# Designing a minibinder for a Coat F domain protein

The target is a bacterial Coat F domain protein.

Target sequence: MNLHETAMGQRFFNVQLPALINTLKDIAAALSRPAPSAISFPADPRFLTSLYYGEYEADVFKPDKRLAPFNQAVHQKEKALLPLLSNEASIAFEQYQTAVQCRNSAVLEQAYASGYRTAVQMFAAGLGPQPPVPEHGEDNNG

Starting binder sequence: GPDYELEMTMTPVEMAGRRYFKVELEIRNKEKGKKPTDAQVDAALREAYRRMKAENPGIRVVIESAYMDGDILVIRIMAINLN

Predicted structure:
Amino acid sequence: MNLHETAMGQRFFNVQLPALINTLKDIAAALSRPAPSAISFPADPRFLTSLYYGEYEADVFKPDKRLAPFNQAVHQKEKALLPLLSNEASIAFEQYQTAVQCRNSAVLEQAYASGYRTAVQMFAAGLGPQPPVPEHGEDNNG
Amino acid sequence: GPDYELEMTMTPVEMAGRRYFKVELEIRNKEKGKKPTDAQVDAALREAYRRMKAENPGIRVVIESAYMDGDILVIRIMAINLN
């Protein structure tokens, strides 16, 4: 079975890999000049958004059981709160929850993208010039 | 048919110039008193994804949370259509 012949493999080779290669080209260009504190990505936020929202559909599309205690605690608090609210307050609360979900999705996407950028910067640092060796026999000669 | 029940709601939401879909799944074992098994959850998630892709071929999805409400597994999903 060849990866490039599957639907997931086709998206990887046709969309995600070219975007990664272009990012690596930008990193290589940045390594040819005095480095800033961080290497900038190309202006294509759709690539990292696509990676976050569905890149690993099989793996990402499963509940993370490590989060179960947090999710259950949130649910229990929500269940306790809702009967205390008027109909009008319940509508406002749902709108608040929707806004929080959207904000959380944006924060997680940003955190994912930042982690990816950091990994690329660490890789690029490994491609840079080897540190100079100590010159001649001055080890321990003061 | 399958040995589980799947209810899915999908609500478009626009926030800060970006269009999302809030998706909520409720997965229940057809056998009363039992929680969904891992195999039932996997099958339900594959079916839910198939339905979302059929309606929105460019849809991308991330699970936001999953919790038990009694014997019902509730899964909240945030989705975006990139195309």
């Amino acid at each position: 079975m060849n990866l490039h012949e599957t639907a997931m493999g086709q998206r990887f080779f046709n969309v995600q890999l070219p975007a990664l290669i272009n990012t690596l080209k930008d990193i290589a260009a940045a390594l040819s000049r005095p480095a800033p504190s961080a290497i900038s990505f190309p202006a294509d936020p759709r690539f990292l958004t696509s990676l976050y929202y569905g890149e690993y559909e099989a793996d990402v599309f499963k509940p993370d059981k490590r989060l179960a205690p947090f999710n259950q605690a949130v649910h229990q608090k929500e269940k306790a709160l809702l009967p205390l609210l008027s109909n009008e307050a319940s509508i406002a609360f749902e709108q608040y929850q929707t806004a929080v979900q959207c904000r959380n999705s944006a924060v997680l996407e940003q955190a994912y993208a930042s982690g990816y950028r950091t990994a690329v910067q660490m890789f690029a640092a490994g491609l840079g010039p080897q540190p100079p060796v100590p010159e001649h026999g001055e080890d321990n000669n003061g | 048919g399958p040995d589980y029940e799947l209810e899915m709601t999908m609500t478009p939401v626009e926030m800060a110039g970006r269009r999302y879909f809030k998706v909520e799944l409720e997965i229940r074992n057809k056998e009363k008193g039992k929680k969904p098994t891992d195999a039932q959850v996997d099958a339900a998630l594959r079916e839910a994804y198939r339905r979302m892709k059929a309606e929105n071929p460019g849809i991308r999805v991330v699970i936001e949370s999953a919790y038990m409400d009694g014997d019902i597994l509730v899964i909240r999903i945030m989705a975006i259509n990139l195309n």

All structures and changes in binding described here are computed predictions, not measurements.

## 1. R18K/I75M/M78T

Q: What does R18K/I75M/M78T do to the starting design?

A: Predicted affinity decreases. K18 largely loses arginine's contact with target E109, a salt bridge. On strand 4, M75 gains contact with target P63, but the shorter T78 leaves target Q101 and C102 for S105. A backbone hydrogen bond to target Y53 also disappears.

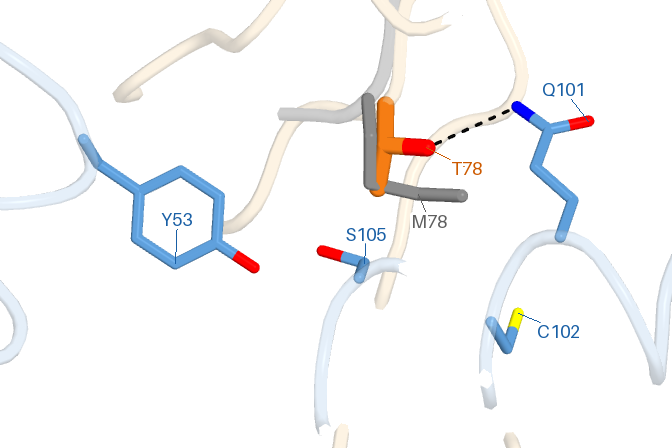
M78T near target Y53, Q101, C102 and S105, with the old side chain gray, the new one orange and target residues blue. These views use one predicted model apiece and draw its polar contacts as dashes; some don't hold up in repeat predictions, and the text doesn't count them.

## 2. L45A/R60L/I80E

Q: How does L45A/R60L/I80E fare?

A: It is a poorer predicted binder. On helix 1, A45 keeps target F61 but loses P63, while L60 touches target Y53 and E55. E80 trades packing against target Y53 for a salt bridge with R46, yet lies near target E109, which may repel it.

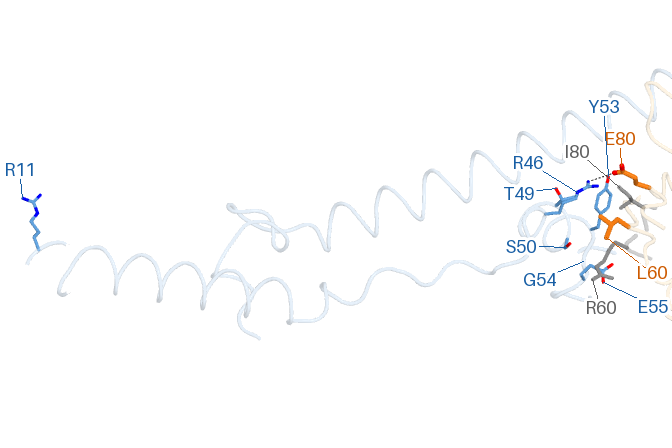
R60L/I80E with target R46, S50, Y53 and E55.

## 3. Y67S/R76Y/L82Y

Q: What about Y67S/R76Y/L82Y?

A: This mutant ranks lower. Y76 loses the salt bridge from strand 4 to target E78. S67 still meets target N71, Q72 and H75, though serine offers less surface. Loop residue 82 exchanges target R46 and S50 for a hydrogen bond to E109.

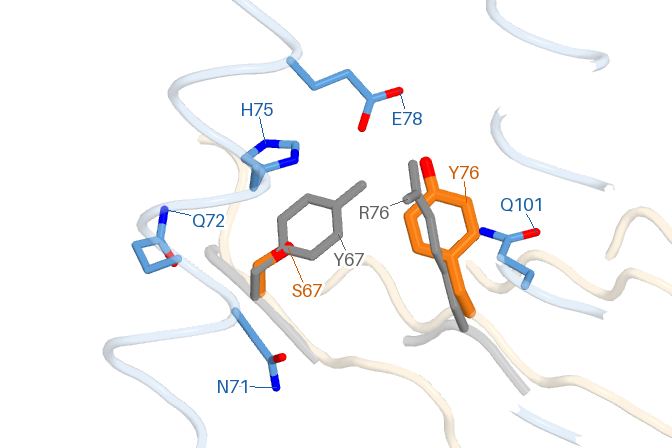
Y67S/R76Y with target N71, Q72, H75 and E78.

## 4. D42Q/R60M/Y67M

Q: Does D42Q/R60M/Y67M help or hurt?

A: It is predicted to be damaging. M60 preserves contact with target Y53, but M67 loses target Q72, and Q42 gives up a marginal contact with target K62. Binder Y49 also parts from target F61, so reduced packing may be responsible.

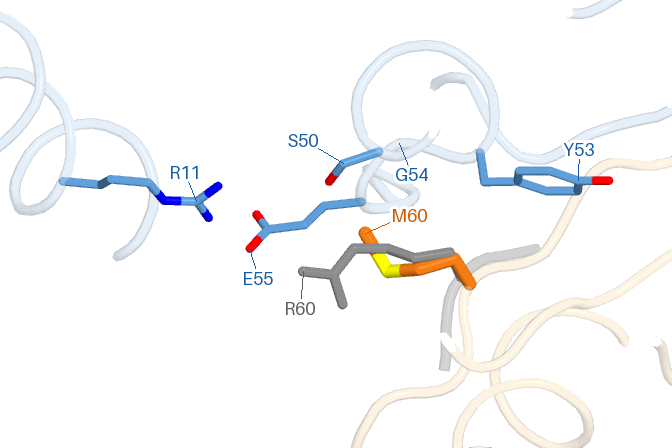
R60M with target S50, Y53 and E55.

## 5. V62K/L73Y/I75V

Q: Where does V62K/L73Y/I75V rank?

A: It ranks higher, replacing the starting design as the current lead. On strand 3, lysine 62 still lies against target Y52 and Y53 and adds a hydrogen bond to the Y52 backbone. The larger Y73 reaches target P63, which V75 no longer grazes, and binder D69 gains a hydrogen bond to target H75. Any of these additions could contribute.

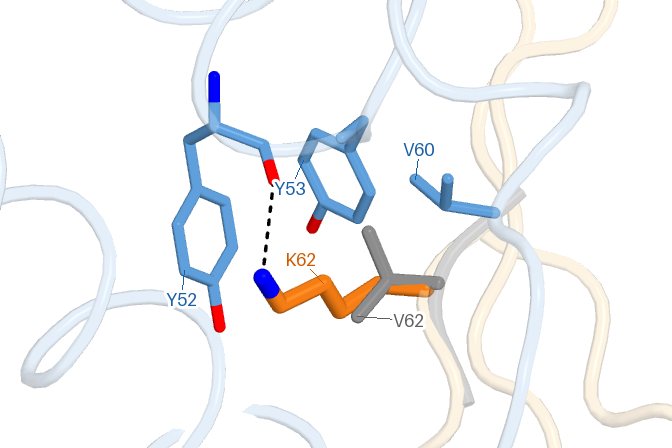
V62K with target Y52, Y53 and V60.

## 6. E64Y/I80L

Q: What follows from E64Y/I80L?

A: Predicted affinity increases, and both replacements are carried forward. On strand 3, glutamate only skims target N71, Q101 and S105, whereas Y64 rests against Q101. L80 maintains hydrophobic contact with target Y53, and binder K22 gains a salt bridge to target E94. The broad tyrosine ring plausibly helps, though it is not tested alone.

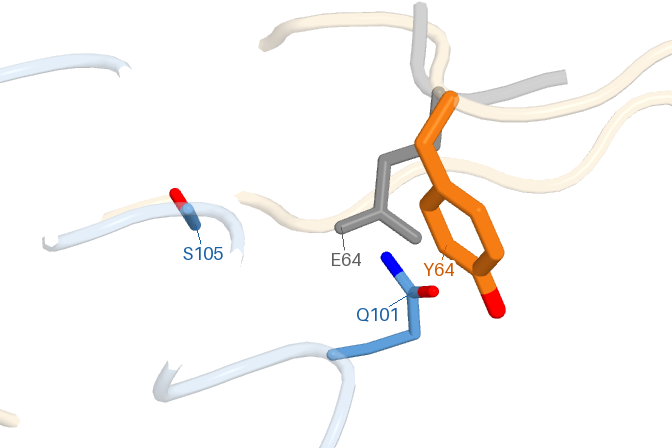
E64Y with target Q101 and S105.

## 7. L45K/Y67K/L80Q

Q: How does L45K/Y67K/L80Q compare with the current lead?

A: It is expected to be a far weaker binder. K45 loses target P63, and K67 keeps target H75 but loses N71 and Q72. Q80 hydrogen-bonds to target Y53 in place of leucine's nonpolar contact. These polar side chains probably sacrifice too much packing.

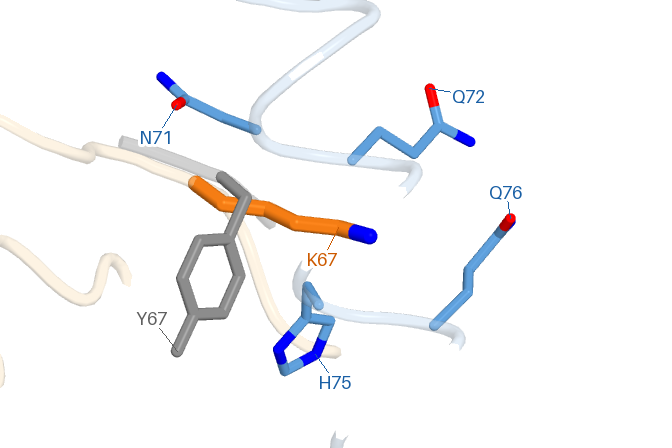
Y67K with target N71, Q72, H75 and Q76.

## 8. Y20I/D69L/R76Y

Q: What happens with Y20I/D69L/R76Y?

A: Predicted affinity decreases sharply. I20 still touches target C102. L69 stays against target H75 but loses the hydrogen bond to it and the salt bridge to K79, while Y76 loses the bridge to target E78. Removing complementary charges along this target helix is a likely cause.

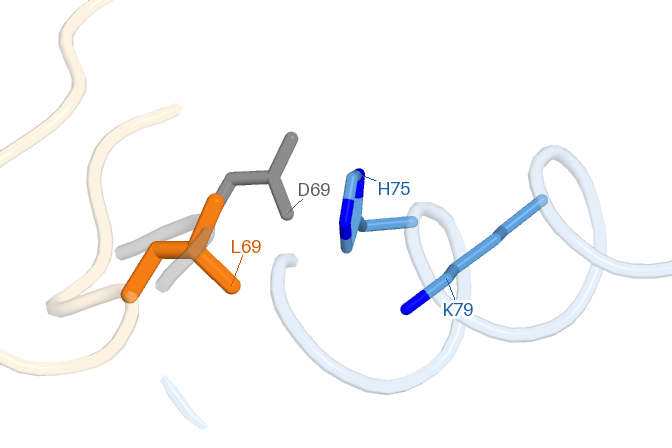
D69L with target H75 and K79.

## 9. E55A/V61P/I77V

Q: And E55A/V61P/I77V?

A: This mutant is a better predicted binder and becomes the current lead. Binder P61 on strand 3 and V77 on strand 4 touch target F61, as their predecessors do, and binder position 55 has no lasting target contact either way. The contacts do not explain the gain.

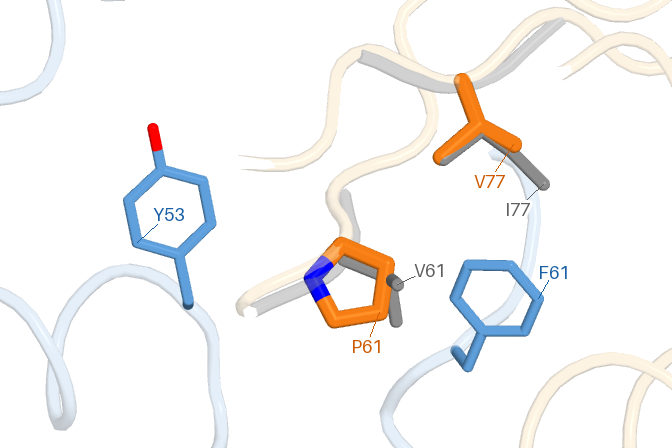
V61P/I77V with target Y53 and F61.

## 10. E14D/Y49H

Q: What is the effect of E14D/Y49H?

A: The pair is predicted to be tolerated, with no gain, and is not kept. Position 14 stays off the interface, and histidine on helix 1 takes over tyrosine's contact with target F61, one ring apparently serving for another.

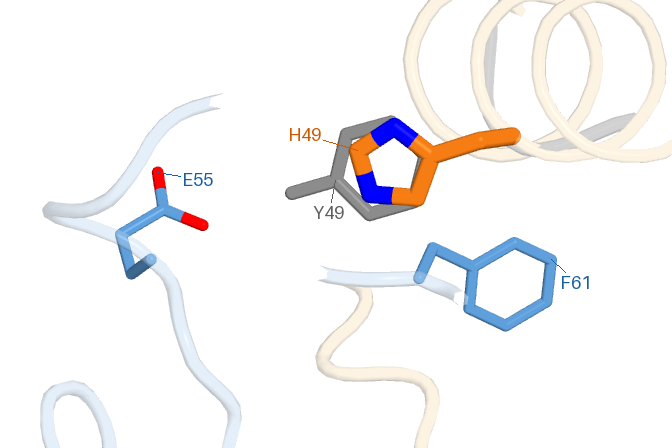
Y49H with target E55 and F61.

## 11. Y20F/R76H

Q: How does the current lead respond to Y20F/R76H?

A: It becomes a poorer predicted binder, so the pair is dropped. F20 retains target C102 and adds S105, but H76 loses the salt bridge to target E78. Histidine, shorter and mostly uncharged, is probably a poor substitute for arginine here.

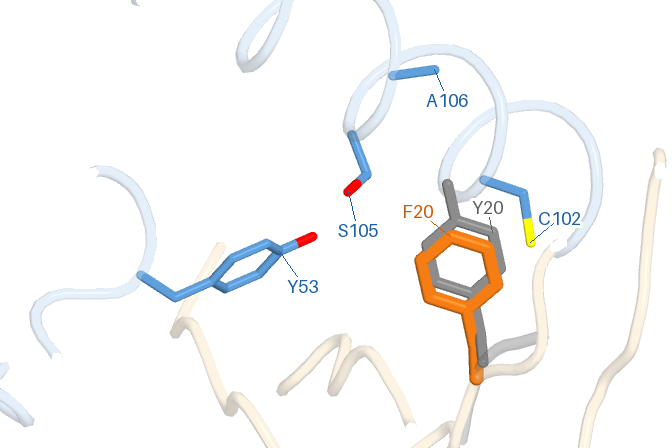
Y20F with target Y53, C102, S105 and A106.

## 12. M15V/G58A/M78L

Q: Where does M15V/G58A/M78L land?

A: It ranks about level with the current lead, which stays. On strand 1, the shorter V15 keeps target A99 and C102 but loses R103. L78 reproduces methionine's contacts with target Q101 and C102, and loop position 58 remains uninvolved.

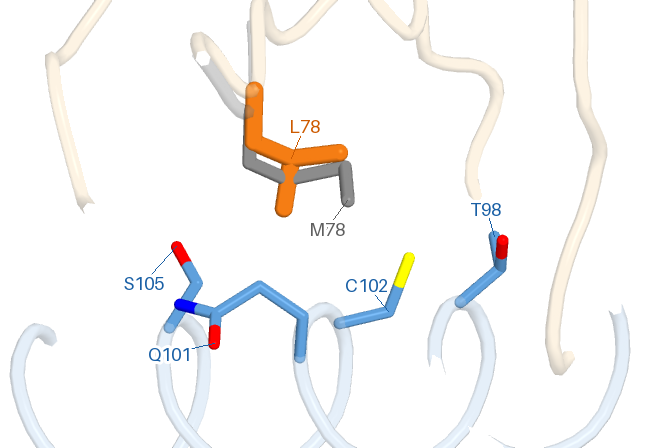
M78L with target T98, Q101, C102 and S105.

## 13. R18K/P61F/Y67Q

Q: What should we expect of R18K/P61F/Y67Q?

A: It is predicted to be severely damaging. Yet K18 keeps the salt bridge to target E109, binder F61 makes a backbone hydrogen bond with target Y53, and Q67 adds target N71 and a hydrogen bond to H75. These contacts leave the drop unexplained: extra hydrogen bonds do not guarantee a better prediction.

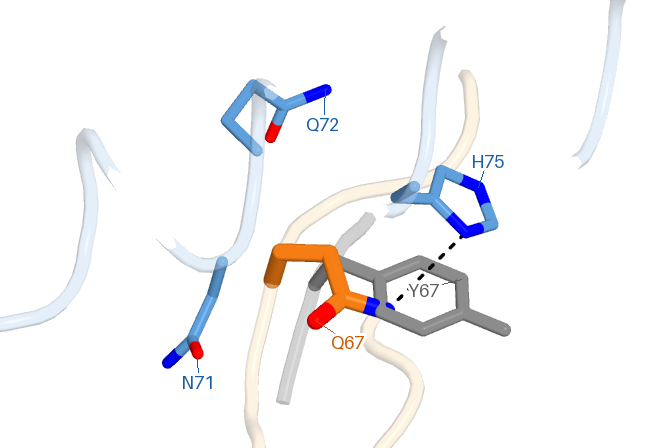
Y67Q with target N71, Q72 and H75.

## 14. A16G/R19K/M78L

Q: How does A16G/R19K/M78L perform?

A: Predicted affinity is essentially unchanged, and the current lead stands. Positions 16 and 19 make no persistent target contact before or after. Leucine, hydrophobic and close to methionine in size, again sits against target Q101 and C102.

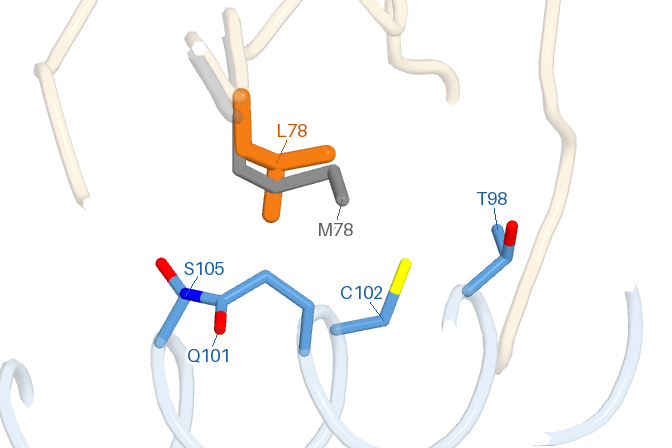
M78L beside target T98, Q101, C102 and S105.

## 15. D3S/M78L

Q: What comes of D3S/M78L?

A: It is an equivalent predicted binder and is not adopted. Neither residue at loop position 3 engages the target, and L78 holds target Q101 and C102. Leucine and methionine appear interchangeable here.

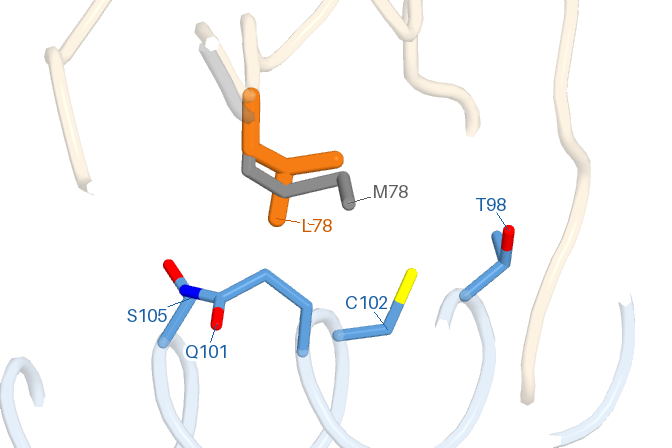
M78L facing target T98, Q101, C102 and S105.

## 16. A16G/R51E

Q: What does A16G/R51E do?

A: It ranks about the same, leaving the current lead in place. Neither loop position 16 nor helix position 51 holds a target contact in either form, which may be why even a charge reversal matters little.

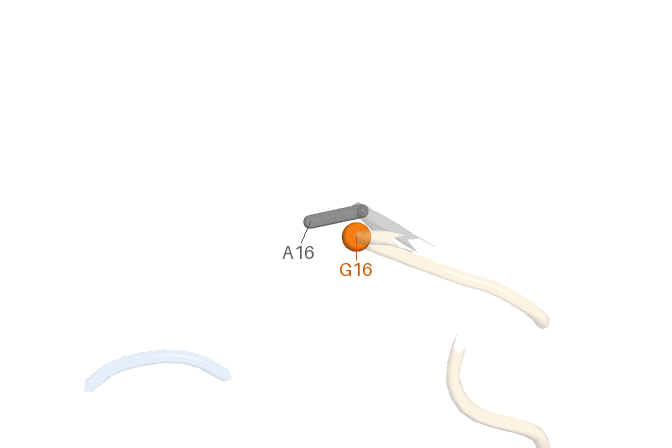
A16G, with no target residue close enough to draw.

## 17. Y20L/Y64L

Q: Does Y20L/Y64L help or hurt?

A: This mutant is expected to be a weaker binder. L20 still meets target C102, and L64 touches target S105 as well as Q101. Binder R60 loses a hydrogen bond to target S50. Tyrosine may cover this target helix better, but the contacts give no clear cause.

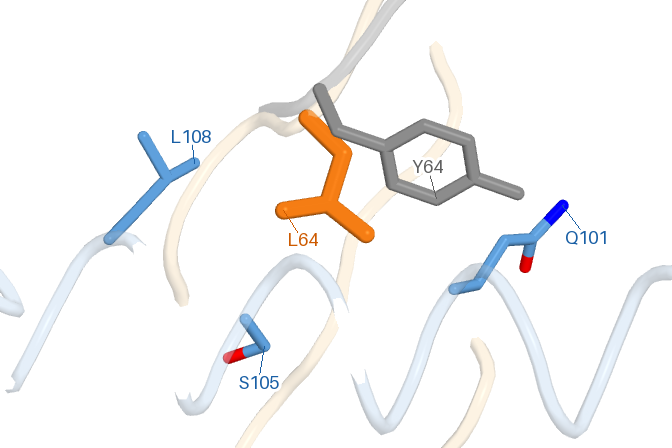
Y64L with target Q101, S105 and L108.

## 18. Y20W/L45V/Y49E

Q: How does Y20W/L45V/Y49E fare?

A: Predicted affinity holds about steady, so the current lead remains. W20 keeps target C102, adds S105 and hydrogen-bonds to Y53. V45 retains target F61 and P63, and E49 still touches that F61. Binder K53 and R60 lose polar bonds to target E55 and S50, respectively, perhaps offsetting the gains.

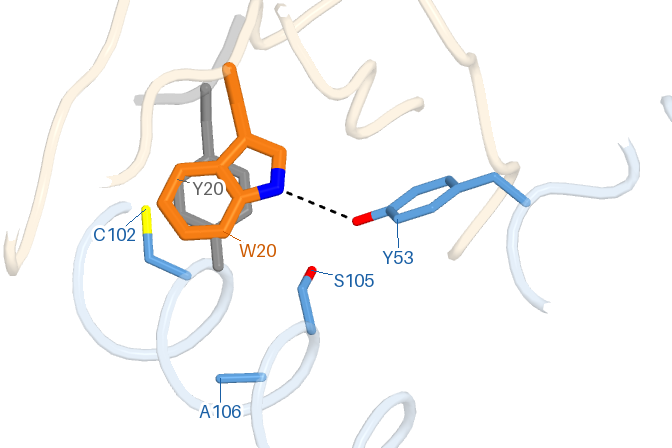
Y20W with target Y53, C102, S105 and A106.

## The best design and what the target wants

The best design is mutant 9, a far better predicted binder than the start. It carries E55A/V61P/V62K/E64Y/L73Y/I75V/I77V/I80L, and its interface is modelled with confidence.

Final sequence: GPDYELEMTMTPVEMAGRRYFKVELEIRNKEKGKKPTDAQVDAALREAYRRMKAANPGIRPKIYSAYMDGDIYVVRVMALNLN

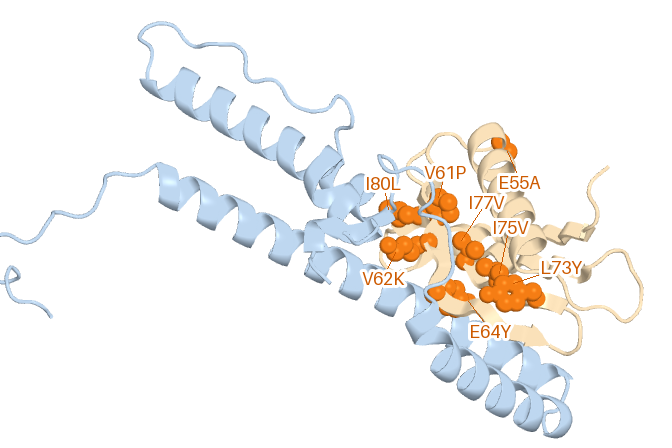
The final complex, with the target pale blue, the binder pale orange and side chains that differ from the start as orange spheres.

Because replacements always come in groups, preferences at single positions are inferences. The predictions favor largely nonpolar cover for target F61 and P63, supplied by binder L45, P61, I63, Y73 and V77. At position 45, valine is tolerated, whereas alanine and lysine lose target P63. Position 49 is more permissive.

Around target Y52 and Y53, they favor lysine at binder 62, which both packs and hydrogen-bonds, along with arginine at 60 and leucine or isoleucine at 80. Along the target helix from N71 to K79, they favor binder Y67, with D69 and R76 pairing with target K79 and E78. Every mutant that alters one of those binder residues ranks lower.

Facing target Q101 and C102, the predictions favor tyrosine at binder 64, tyrosine or tryptophan at 20, and methionine or leucine at 78, flanked by salt bridges from binder K22 and R18 to target E94 and E109. They argue against putting polar residues at binder 78 or 80, giving up the ring at 67, or removing the charges at 69 and 76.